The target was the chromo shadow domain-containing protein of Macrosiphum euphorbiae.

Target sequence: MANIATPTTKSFYVFNGFEAGLKPRDIINLKNYNGQNYFLIKWWKTEDPTFVKTEVANARCPLLVCEFYQKHTVFKGATILSKGKRNLT

Starting nanobody, numbered sequentially along the chain: QVQLQESGGGLVQAGGSLRLSCAASGSISSLITMDWDRQAPGKQRELVATIFSSGNTLYADSVKGRFTISRDNAKNTVYLQMNSLKPEDTAVYYCNAIERSSGGKVRVYWGQGTQVTVSS

Predicted starting complex, target first:
């Protein structure tokens, strides 16, 4: 496209790669964008990740969704531990 | 290890401008994205702008045409130029960076936030 500088966000960055046959590699962030929740998904064989609605990712790559939430919540446990020694002693 | 420090927030009148900075200390070898989020009291945190490693950008509709995200690779700093500010832009603004590390893992960094208050 001659105008990659197309003014509208052509949706390249908000783009459901599953419809293009892309294979998801990892879910690397979760953002509220324009009032809706999107995962930022990194795809194999692509340079930039794209934002995909959470409902799409939940249906099409649930294991990656679970891994994402595990990375972001499990460590409440790791940080909570802690003190070790309770004590203060 | 990378630490992010936001600066540039403050009180400004409607119609005014501010420039936020997010400086990464430490070495970032393989940045995937840097972005700005904001959260106003009582509201959900929302994405304001993203800049990808390619230099491409994405903006929330509410700020398009008024805000510009940019990056200085030599300083590992991202900026948010905010023009034509409105009271609805009042929020704490947070910088977020995602780095690809070796082995395919990613690391996510957050700043502590900087307050922007736009008075009418």

All structures and binding effects described here were computed, and none was measured.

## Step 1

Replacing two CDR2 residues of the starting nanobody, p.Asn56Ser + p.Leu58Arg, made predicted binding much weaker, and the complex could not be modelled reliably. Binder Asn56 had hydrogen-bonded to target Tyr13, while Leu58 had rested against target Tyr13, Val14, Tyr33 and Phe51. Serine may have been too short, or charged arginine unsuited to that largely hydrophobic patch.

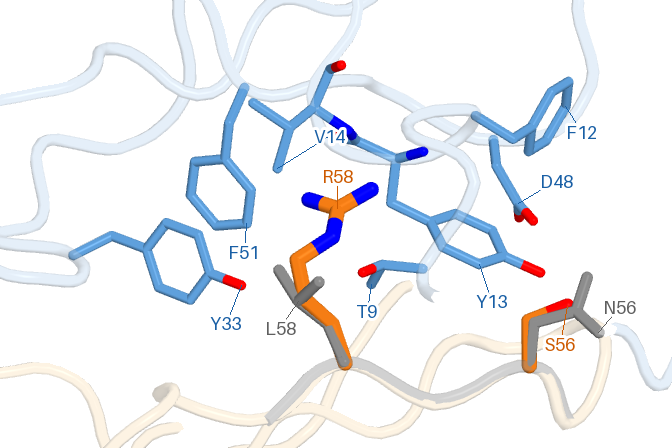
Replacements p.Asn56Ser + p.Leu58Arg, overlaid on the earlier pose near target Tyr13, Val14, Tyr33 and Phe51, with old side chains gray, new ones orange and target residues blue. These views use one predicted model apiece and draw its polar contacts as dashes; only those that persist from model to model count as bonds in the text.

## Step 2

With p.Leu58Phe + p.Arg100Met, predicted binding was far weaker than for the starting design, and no dependable arrangement emerged. Methionine removed a positive CDR3 charge that had lain near target Arg25 and Lys42, which in principle should relieve repulsion. Phenylalanine kept position 58 hydrophobic, but its rigid ring may have fitted the patch around target Tyr33 poorly.

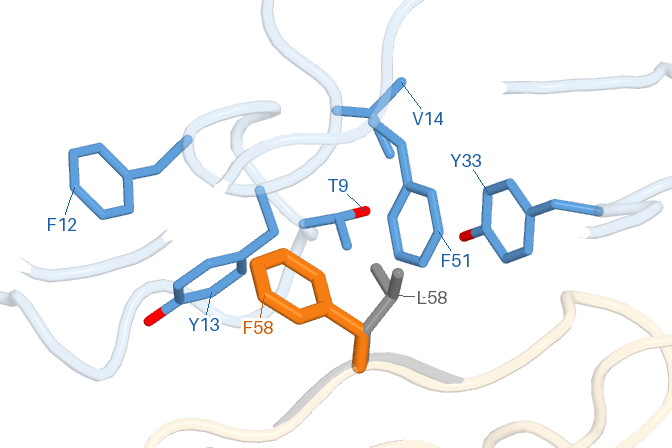
Replacement p.Leu58Phe on the earlier pose, beside target Tyr13, Val14, Tyr33 and Phe51.

## Step 3

The pair p.Asp35Gln + p.Tyr59Lys greatly weakened predicted binding and left the nanobody's placement uncertain. Binder Asp35, in CDR1, had formed a salt bridge with target Lys31, which neutral glutamine cannot reproduce. Tyr59, in CDR2, had hydrogen-bonded to target Tyr33 through its backbone, so the lost charge pair was the more direct explanation, though an unproven one.

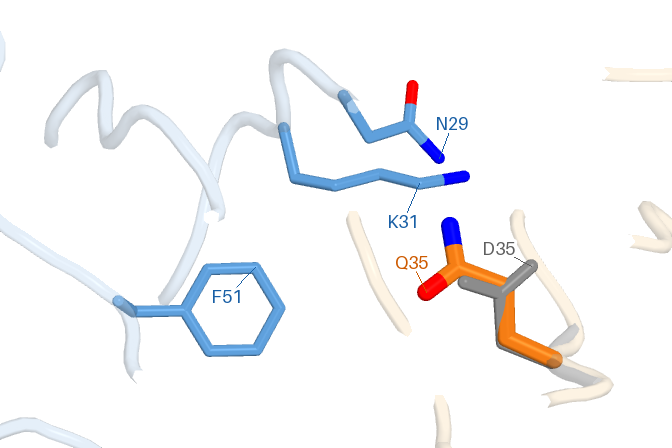
Replacement p.Asp35Gln superimposed on the earlier pose, with target Asn29, Lys31 and Phe51.

## Step 4

Predicted binding fell sharply with p.Phe52Tyr + p.Tyr59Leu, for which no trustworthy complex was obtained. The ring of binder Phe52, in CDR2, had lain against target Tyr13, Asp48 and Pro49, where an added hydroxyl might have lacked room. Leucine could in principle preserve the backbone bond from position 59, so the old contacts offered no clear explanation.

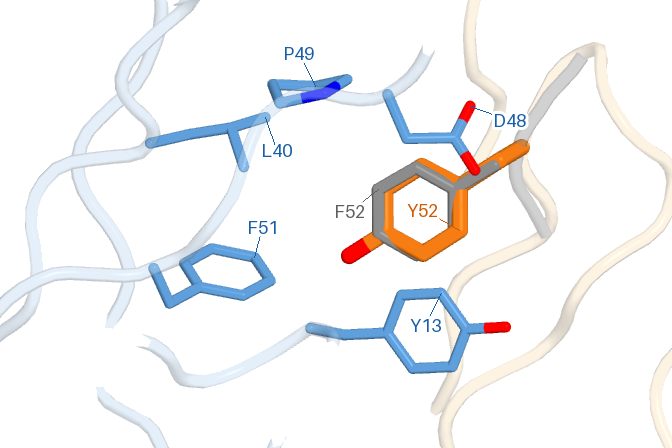
Replacement p.Phe52Tyr on the earlier pose, among target Tyr13, Asp48 and Pro49.

## Step 5

Combining p.Asp35Gln + p.Asn56Leu gave much weaker predicted binding, without a well-defined binding geometry. Glutamine again removed a charge facing target Lys31, and leucine lacked the amide with which binder Asn56 had hydrogen-bonded to target Tyr13. Either polar interaction, or both, may have been needed to hold the nanobody in place.

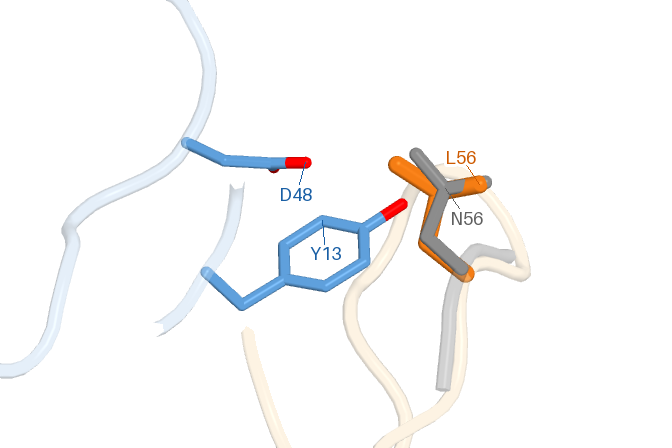
Replacement p.Asn56Leu laid over the earlier pose, near target Tyr13 and Asp48.

## Step 6

For p.Thr33Leu + p.Asn96His, predicted binding was far weaker and the docking was unresolved. Binder Thr33, in CDR1, had only grazed target Leu40, whereas Asn96, in CDR3, had hydrogen-bonded to both target Asn29 and Lys31. A bulkier histidine ring might not reproduce that geometry, although crowding by the new leucine was also possible.

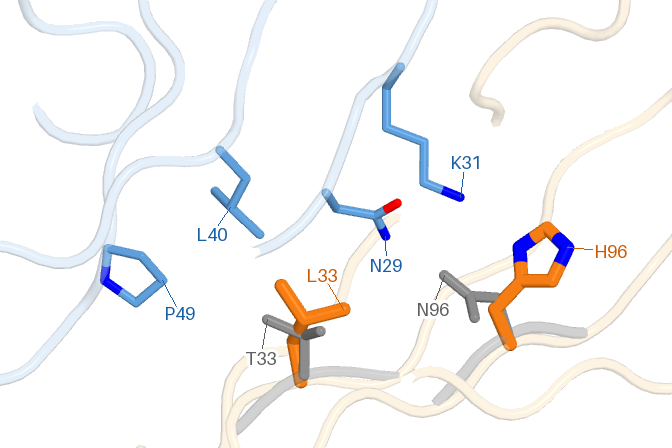
Replacements p.Thr33Leu + p.Asn96His on the earlier pose, with target Asn29, Lys31 and Leu40.

## Step 7

The replacements p.Leu58Ala + p.Val108Gly led to much weaker predicted binding, and the nanobody could not be placed with certainty. Alanine removed most of the side chain that had covered target Tyr13, Val14, Tyr33 and Phe51. Binder Val108 had made only marginal contact with target Ile28, but glycine may have loosened CDR3. The starting nanobody remained the best design so far.

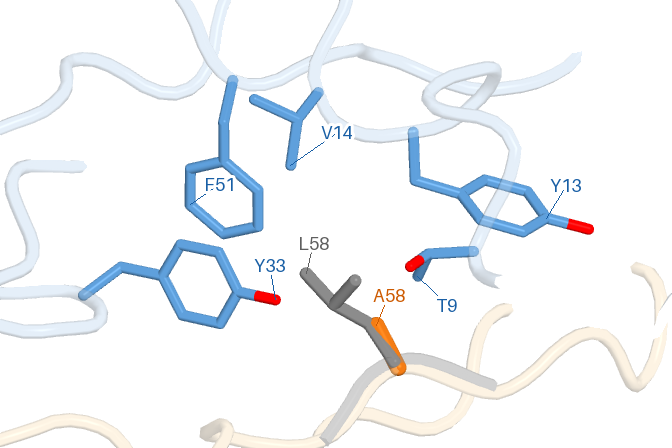
Replacement p.Leu58Ala overlaid on the earlier pose, facing target Tyr13, Val14, Tyr33 and Phe51.

## Step 8

Two CDR3 replacements, p.Gly104Arg + p.Arg107Asp, made predicted binding much stronger, and both were carried forward. Neither original residue had touched the target consistently. Binder Arg104 now lay against target Asp26, bringing a long, positive side chain to an acidic residue. Asp107 made no persistent contact, so any contribution from it was presumably indirect, through loop shape or overall charge.

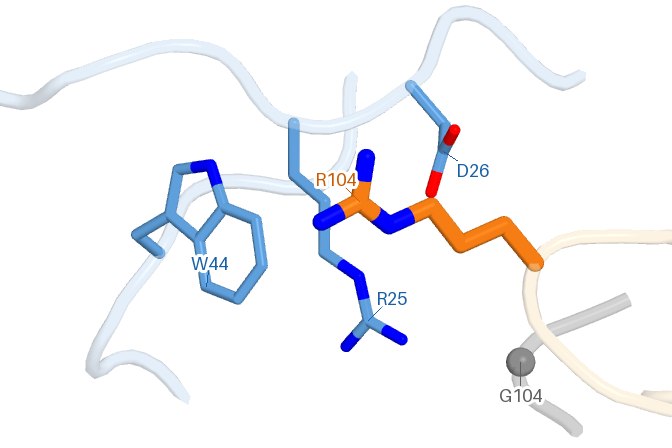
Replacement p.Gly104Arg with target Arg25, Asp26 and Trp44.

## Step 9

Applied to the new best design so far, p.Thr33Ser + p.Asp107Arg weakened predicted binding greatly and yielded no reliable model. Serine trimmed a binder residue that had only brushed target Leu40, and arginine restored the original positive charge at a position without lasting contact. Direct contacts did not explain the loss, which was compatible with an indirect role for Asp107.

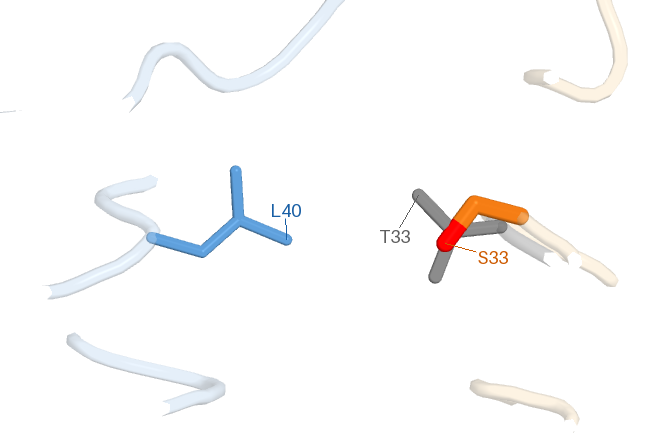
Replacement p.Thr33Ser on the earlier pose, next to target Leu40.

## Step 10

Predicted binding was much weaker after p.Tyr59Arg + p.Ile98Phe, and the orientation of the nanobody was uncertain. Binder Ile98, in CDR3, had sat against target Asn29, where a phenyl ring may have been the wrong shape. Arginine at position 59 added positive charge beside the backbone bond to target Tyr33; the two effects could not be separated.

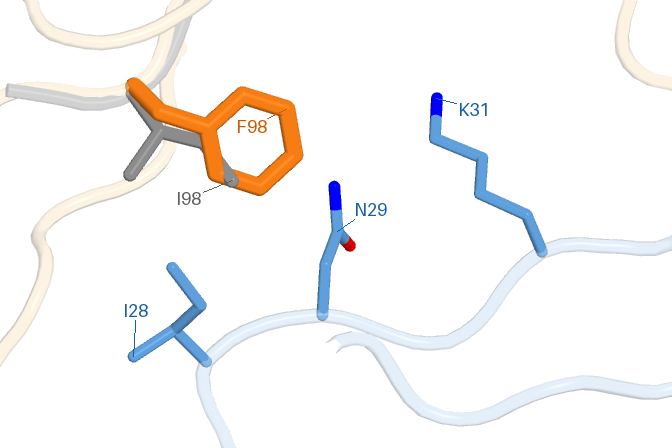
Replacement p.Ile98Phe superimposed on the earlier pose, near target Ile28, Asn29 and Lys31.

## Step 11

Introducing p.Asn56Leu + p.Arg104Tyr left predicted binding far weaker, with no convincing placement on the target. Leucine could not supply the side-chain hydrogen bond to target Tyr13. Tyrosine kept binder position 104 large but removed the positive charge next to target Asp26, so the variant may have lost favorable polar interactions in both CDR2 and CDR3.

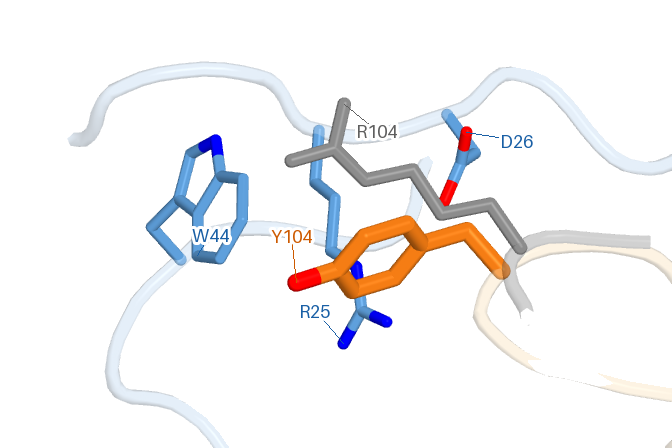
Replacement p.Arg104Tyr on the earlier pose, with target Arg25, Asp26 and Trp44.

## Step 12

Much weaker predicted binding followed p.Phe52Ile + p.Arg104Lys. The nanobody shifted, and binder Ile52 met target Phe12 and Asp48 instead of Tyr13 and Pro49. Lys104 formed a salt bridge with target Glu67 in place of arginine's contact with Asp26. Binder Leu58 gained contact with target Phe12, but Asn56 lost its hydrogen bond to target Tyr13. The new interactions apparently did not compensate for those lost.

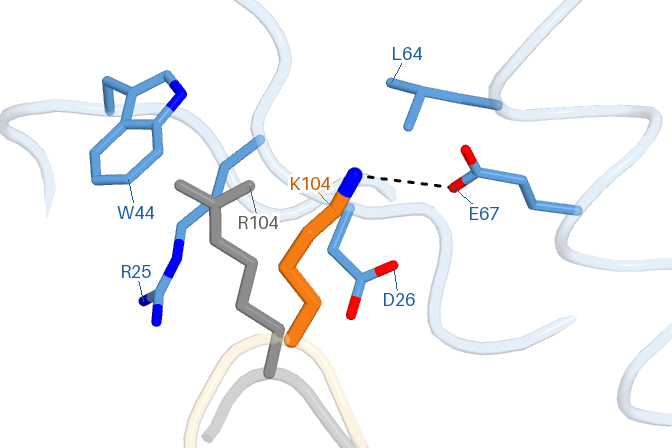
Replacement p.Arg104Lys with target Asp26, Leu64 and Glu67.

## Step 13

Predicted binding was essentially unchanged by p.Ser54Gly + p.Tyr59Ile, and the pair was not retained. Glycine gave up the hydrogen bonds from binder Ser54, in CDR2, to target Tyr13 and Asp48. Ile59 kept the backbone bond to target Tyr33, and in a shifted pose binder Asp35 gained close contact with target Lys31. Neither original side chain seemed essential, although offsetting effects were possible.

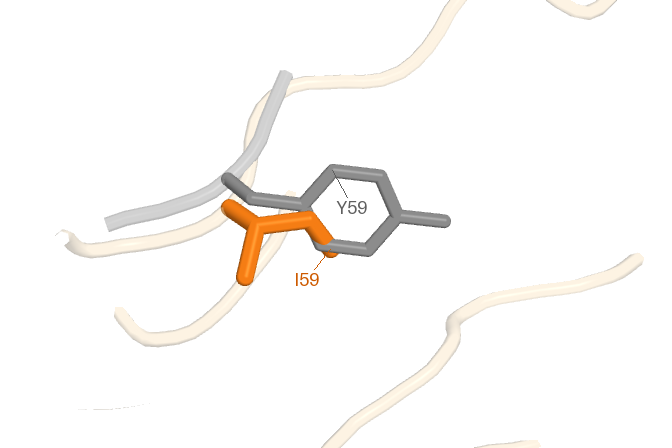
Replacement p.Tyr59Ile, with no target residue near enough to be drawn.

## Step 14

With p.Ile32Gly + p.Ser54Trp, predicted binding became far weaker. Glycine abolished the hydrophobic CDR1 contact with target Ile28 and Pro49, while tryptophan exchanged serine's hydrogen bonds for packing against target Asp48 and Pro49. As the nanobody moved, its Phe52 lost target Pro49, its Leu58 lost target Val14, and its Asn96 no longer bonded to target Lys31. A new backbone bond from binder Gly103 to target Arg25 apparently could not offset this disruption.

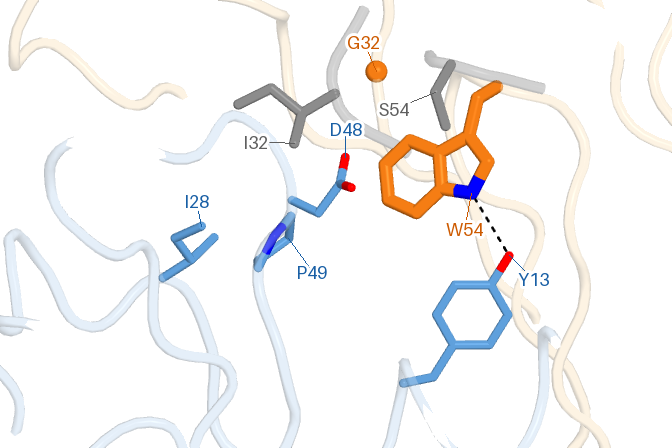
Replacements p.Ile32Gly + p.Ser54Trp with target Tyr13, Ile28, Asp48 and Pro49.

## Step 15

The combination p.Asp35Asn + p.Gly103Arg resulted in much weaker predicted binding and an indeterminate complex. Asparagine preserved the size of binder Asp35 but not the charge that had paired with target Lys31. Arginine introduced bulk and positive charge where binder Gly103, in CDR3, had skimmed target Arg25. Lost attraction and added repulsion were both plausible causes.

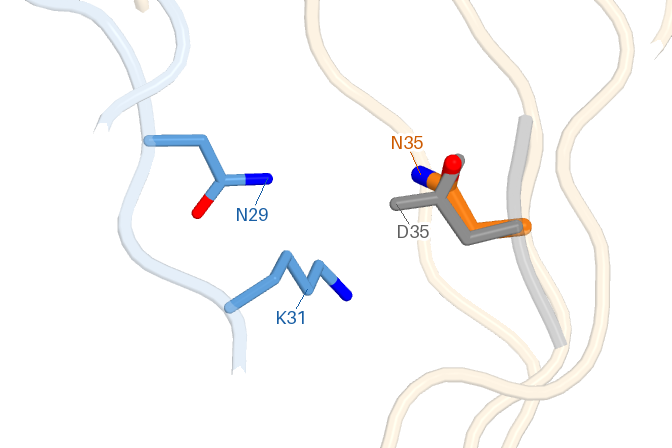
Replacement p.Asp35Asn laid over the earlier pose, beside target Asn29 and Lys31.

## Step 16

Predicted binding was stronger with p.Leu31Phe + p.Val106Tyr, and this variant became the best design so far. Binder Val106, in CDR3, had contacted target Ile28; tyrosine kept that contact, extended it to target Asp26 and hydrogen-bonded to that residue. The pose shifted, and binder Arg100 no longer lay near the like charge of target Lys42. Binder position 31, in CDR1, had no stable contact before or after, making tyrosine the likelier contributor.

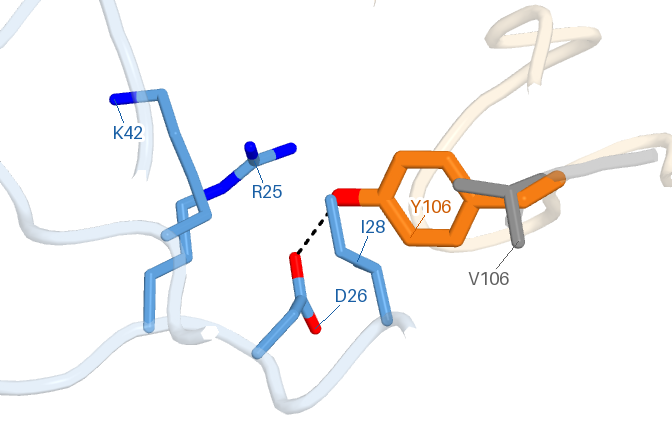
Replacement p.Val106Tyr with target Asp26, Ile28 and Lys42.

## Step 17

Relative to that design, p.Asn56Tyr + p.Leu58Asn weakened predicted binding. Binder Tyr56 lay against target Phe12 and Tyr13 but lacked asparagine's hydrogen bond. Asn58 touched and hydrogen-bonded to target Tyr33, yet lost leucine's contacts with target Val14 and Phe51. Together with the earlier variants, this suggested that these sites preferred a small amide at 56 and leucine's particular hydrophobic shape at 58.

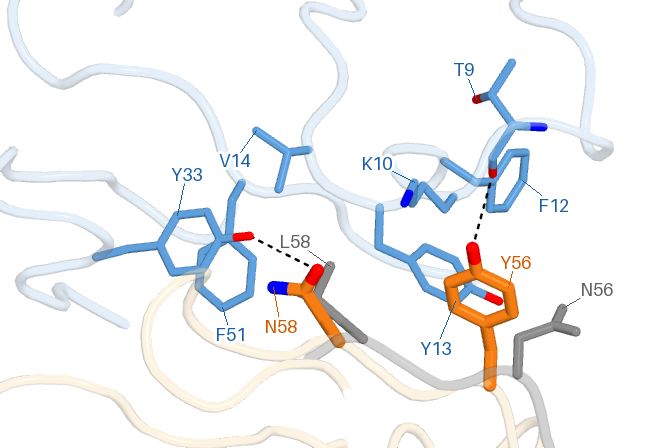
Replacements p.Asn56Tyr + p.Leu58Asn with target Phe12, Tyr13, Val14, Tyr33 and Phe51.

## Step 18

The pair p.Ile98Leu + p.Arg104Gly gave weaker predicted binding. In the best design so far, binder Arg104 had formed salt bridges with target Asp26 and Glu67, despite lying near target Lys71; glycine only grazed Asp26 and Lys71. Binder Leu98 contacted target Ile28 instead of Asn29. The shifted pose also cost binder Asp37 its packing against target Lys31 and binder Asn56 its bond to target Tyr13. The missing salt bridges probably contributed.

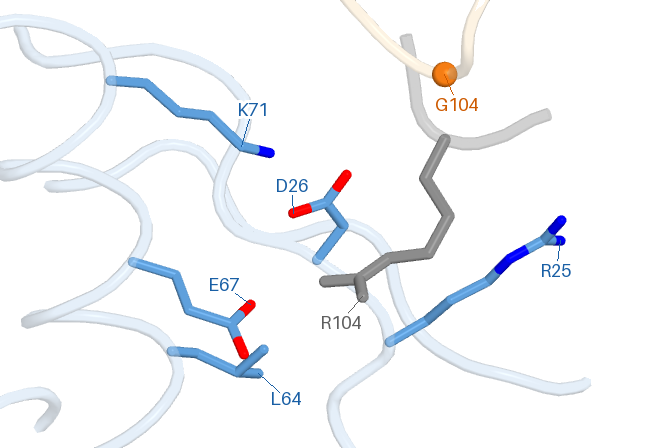
Replacement p.Arg104Gly with target Asp26, Glu67 and Lys71.

## Step 19

Stronger predicted binding came with p.Lys105Glu + p.Val108Asn, and both CDR3 replacements were kept. Neither old residue had been in sustained contact. Binder Glu105 now lightly touched target Lys71, a complementary charge, and Asn108 brushed target Asn29 and His72. Elsewhere, binder Ile98 gained contact with target Ile28, and the backbones of binder Gly103 and Arg104 hydrogen-bonded to target Arg25 and Lys71, respectively. The gain may therefore have reflected a better-seated loop.

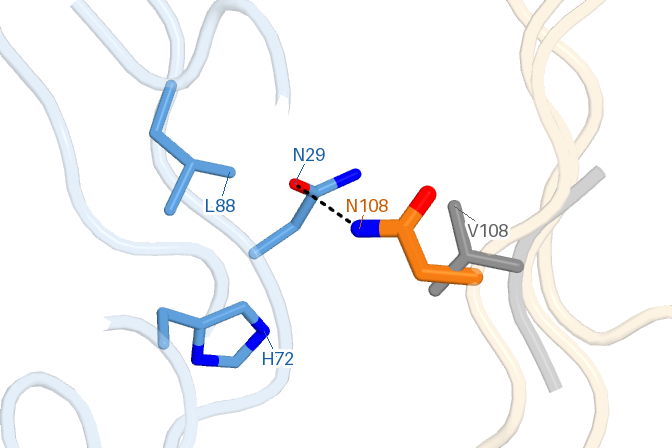
Replacement p.Val108Asn with target Asn29, His72 and Leu88.

## Final design and target preferences

The best design overall was that of step 19, carrying p.Leu31Phe + p.Gly104Arg + p.Lys105Glu + p.Val106Tyr + p.Arg107Asp + p.Val108Asn. Its predicted binding was much stronger than that of the starting nanobody, and its interface was modelled with confidence.

Final sequence: QVQLQESGGGLVQAGGSLRLSCAASGSISSFITMDWDRQAPGKQRELVATIFSSGNTLYADSVKGRFTISRDNAKNTVYLQMNSLKPEDTAVYYCNAIERSSGREYDNYWGQGTQVTVSS

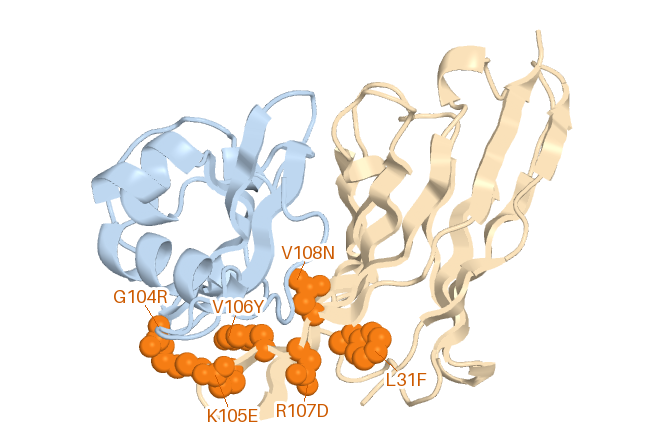
The final complex, with the target pale blue, the binder pale orange and side chains differing from the start as orange spheres.

Because replacements came in pairs, preferences at single positions remained inferences. The predictions favored surrounding target Lys31 with acidic binder residues at 35 and 37 and a hydrogen-bonding asparagine at 96. They favored hydrophobic side chains of the original shapes: binder Ile32 against target Ile28 and Pro49, Phe52 against target Tyr13 and Pro49, Leu58 against target Val14, Tyr33 and Phe51, and Ile98 against target Ile28 and Asn29. Binder Asn56 supplied a hydrogen bond to target Tyr13. Framework residues Gln44, Leu47 and Asp61, never varied, engaged target residues 31 to 34.

The new contacts in the favored designs came from CDR3: arginine at 104 bridging target Asp26 and Glu67, and tyrosine at 106 covering target Asp26 and Ile28. Acidic residues at binder positions 105 and 107 and asparagine at 108 accompanied predicted gains with little direct contact.

The predictions disfavored variants that neutralized binder Asp35, replaced Asn56, Leu58 or Arg104, or reshaped the hydrophobic side chains at 32, 52 and 98, even when new contacts appeared in exchange.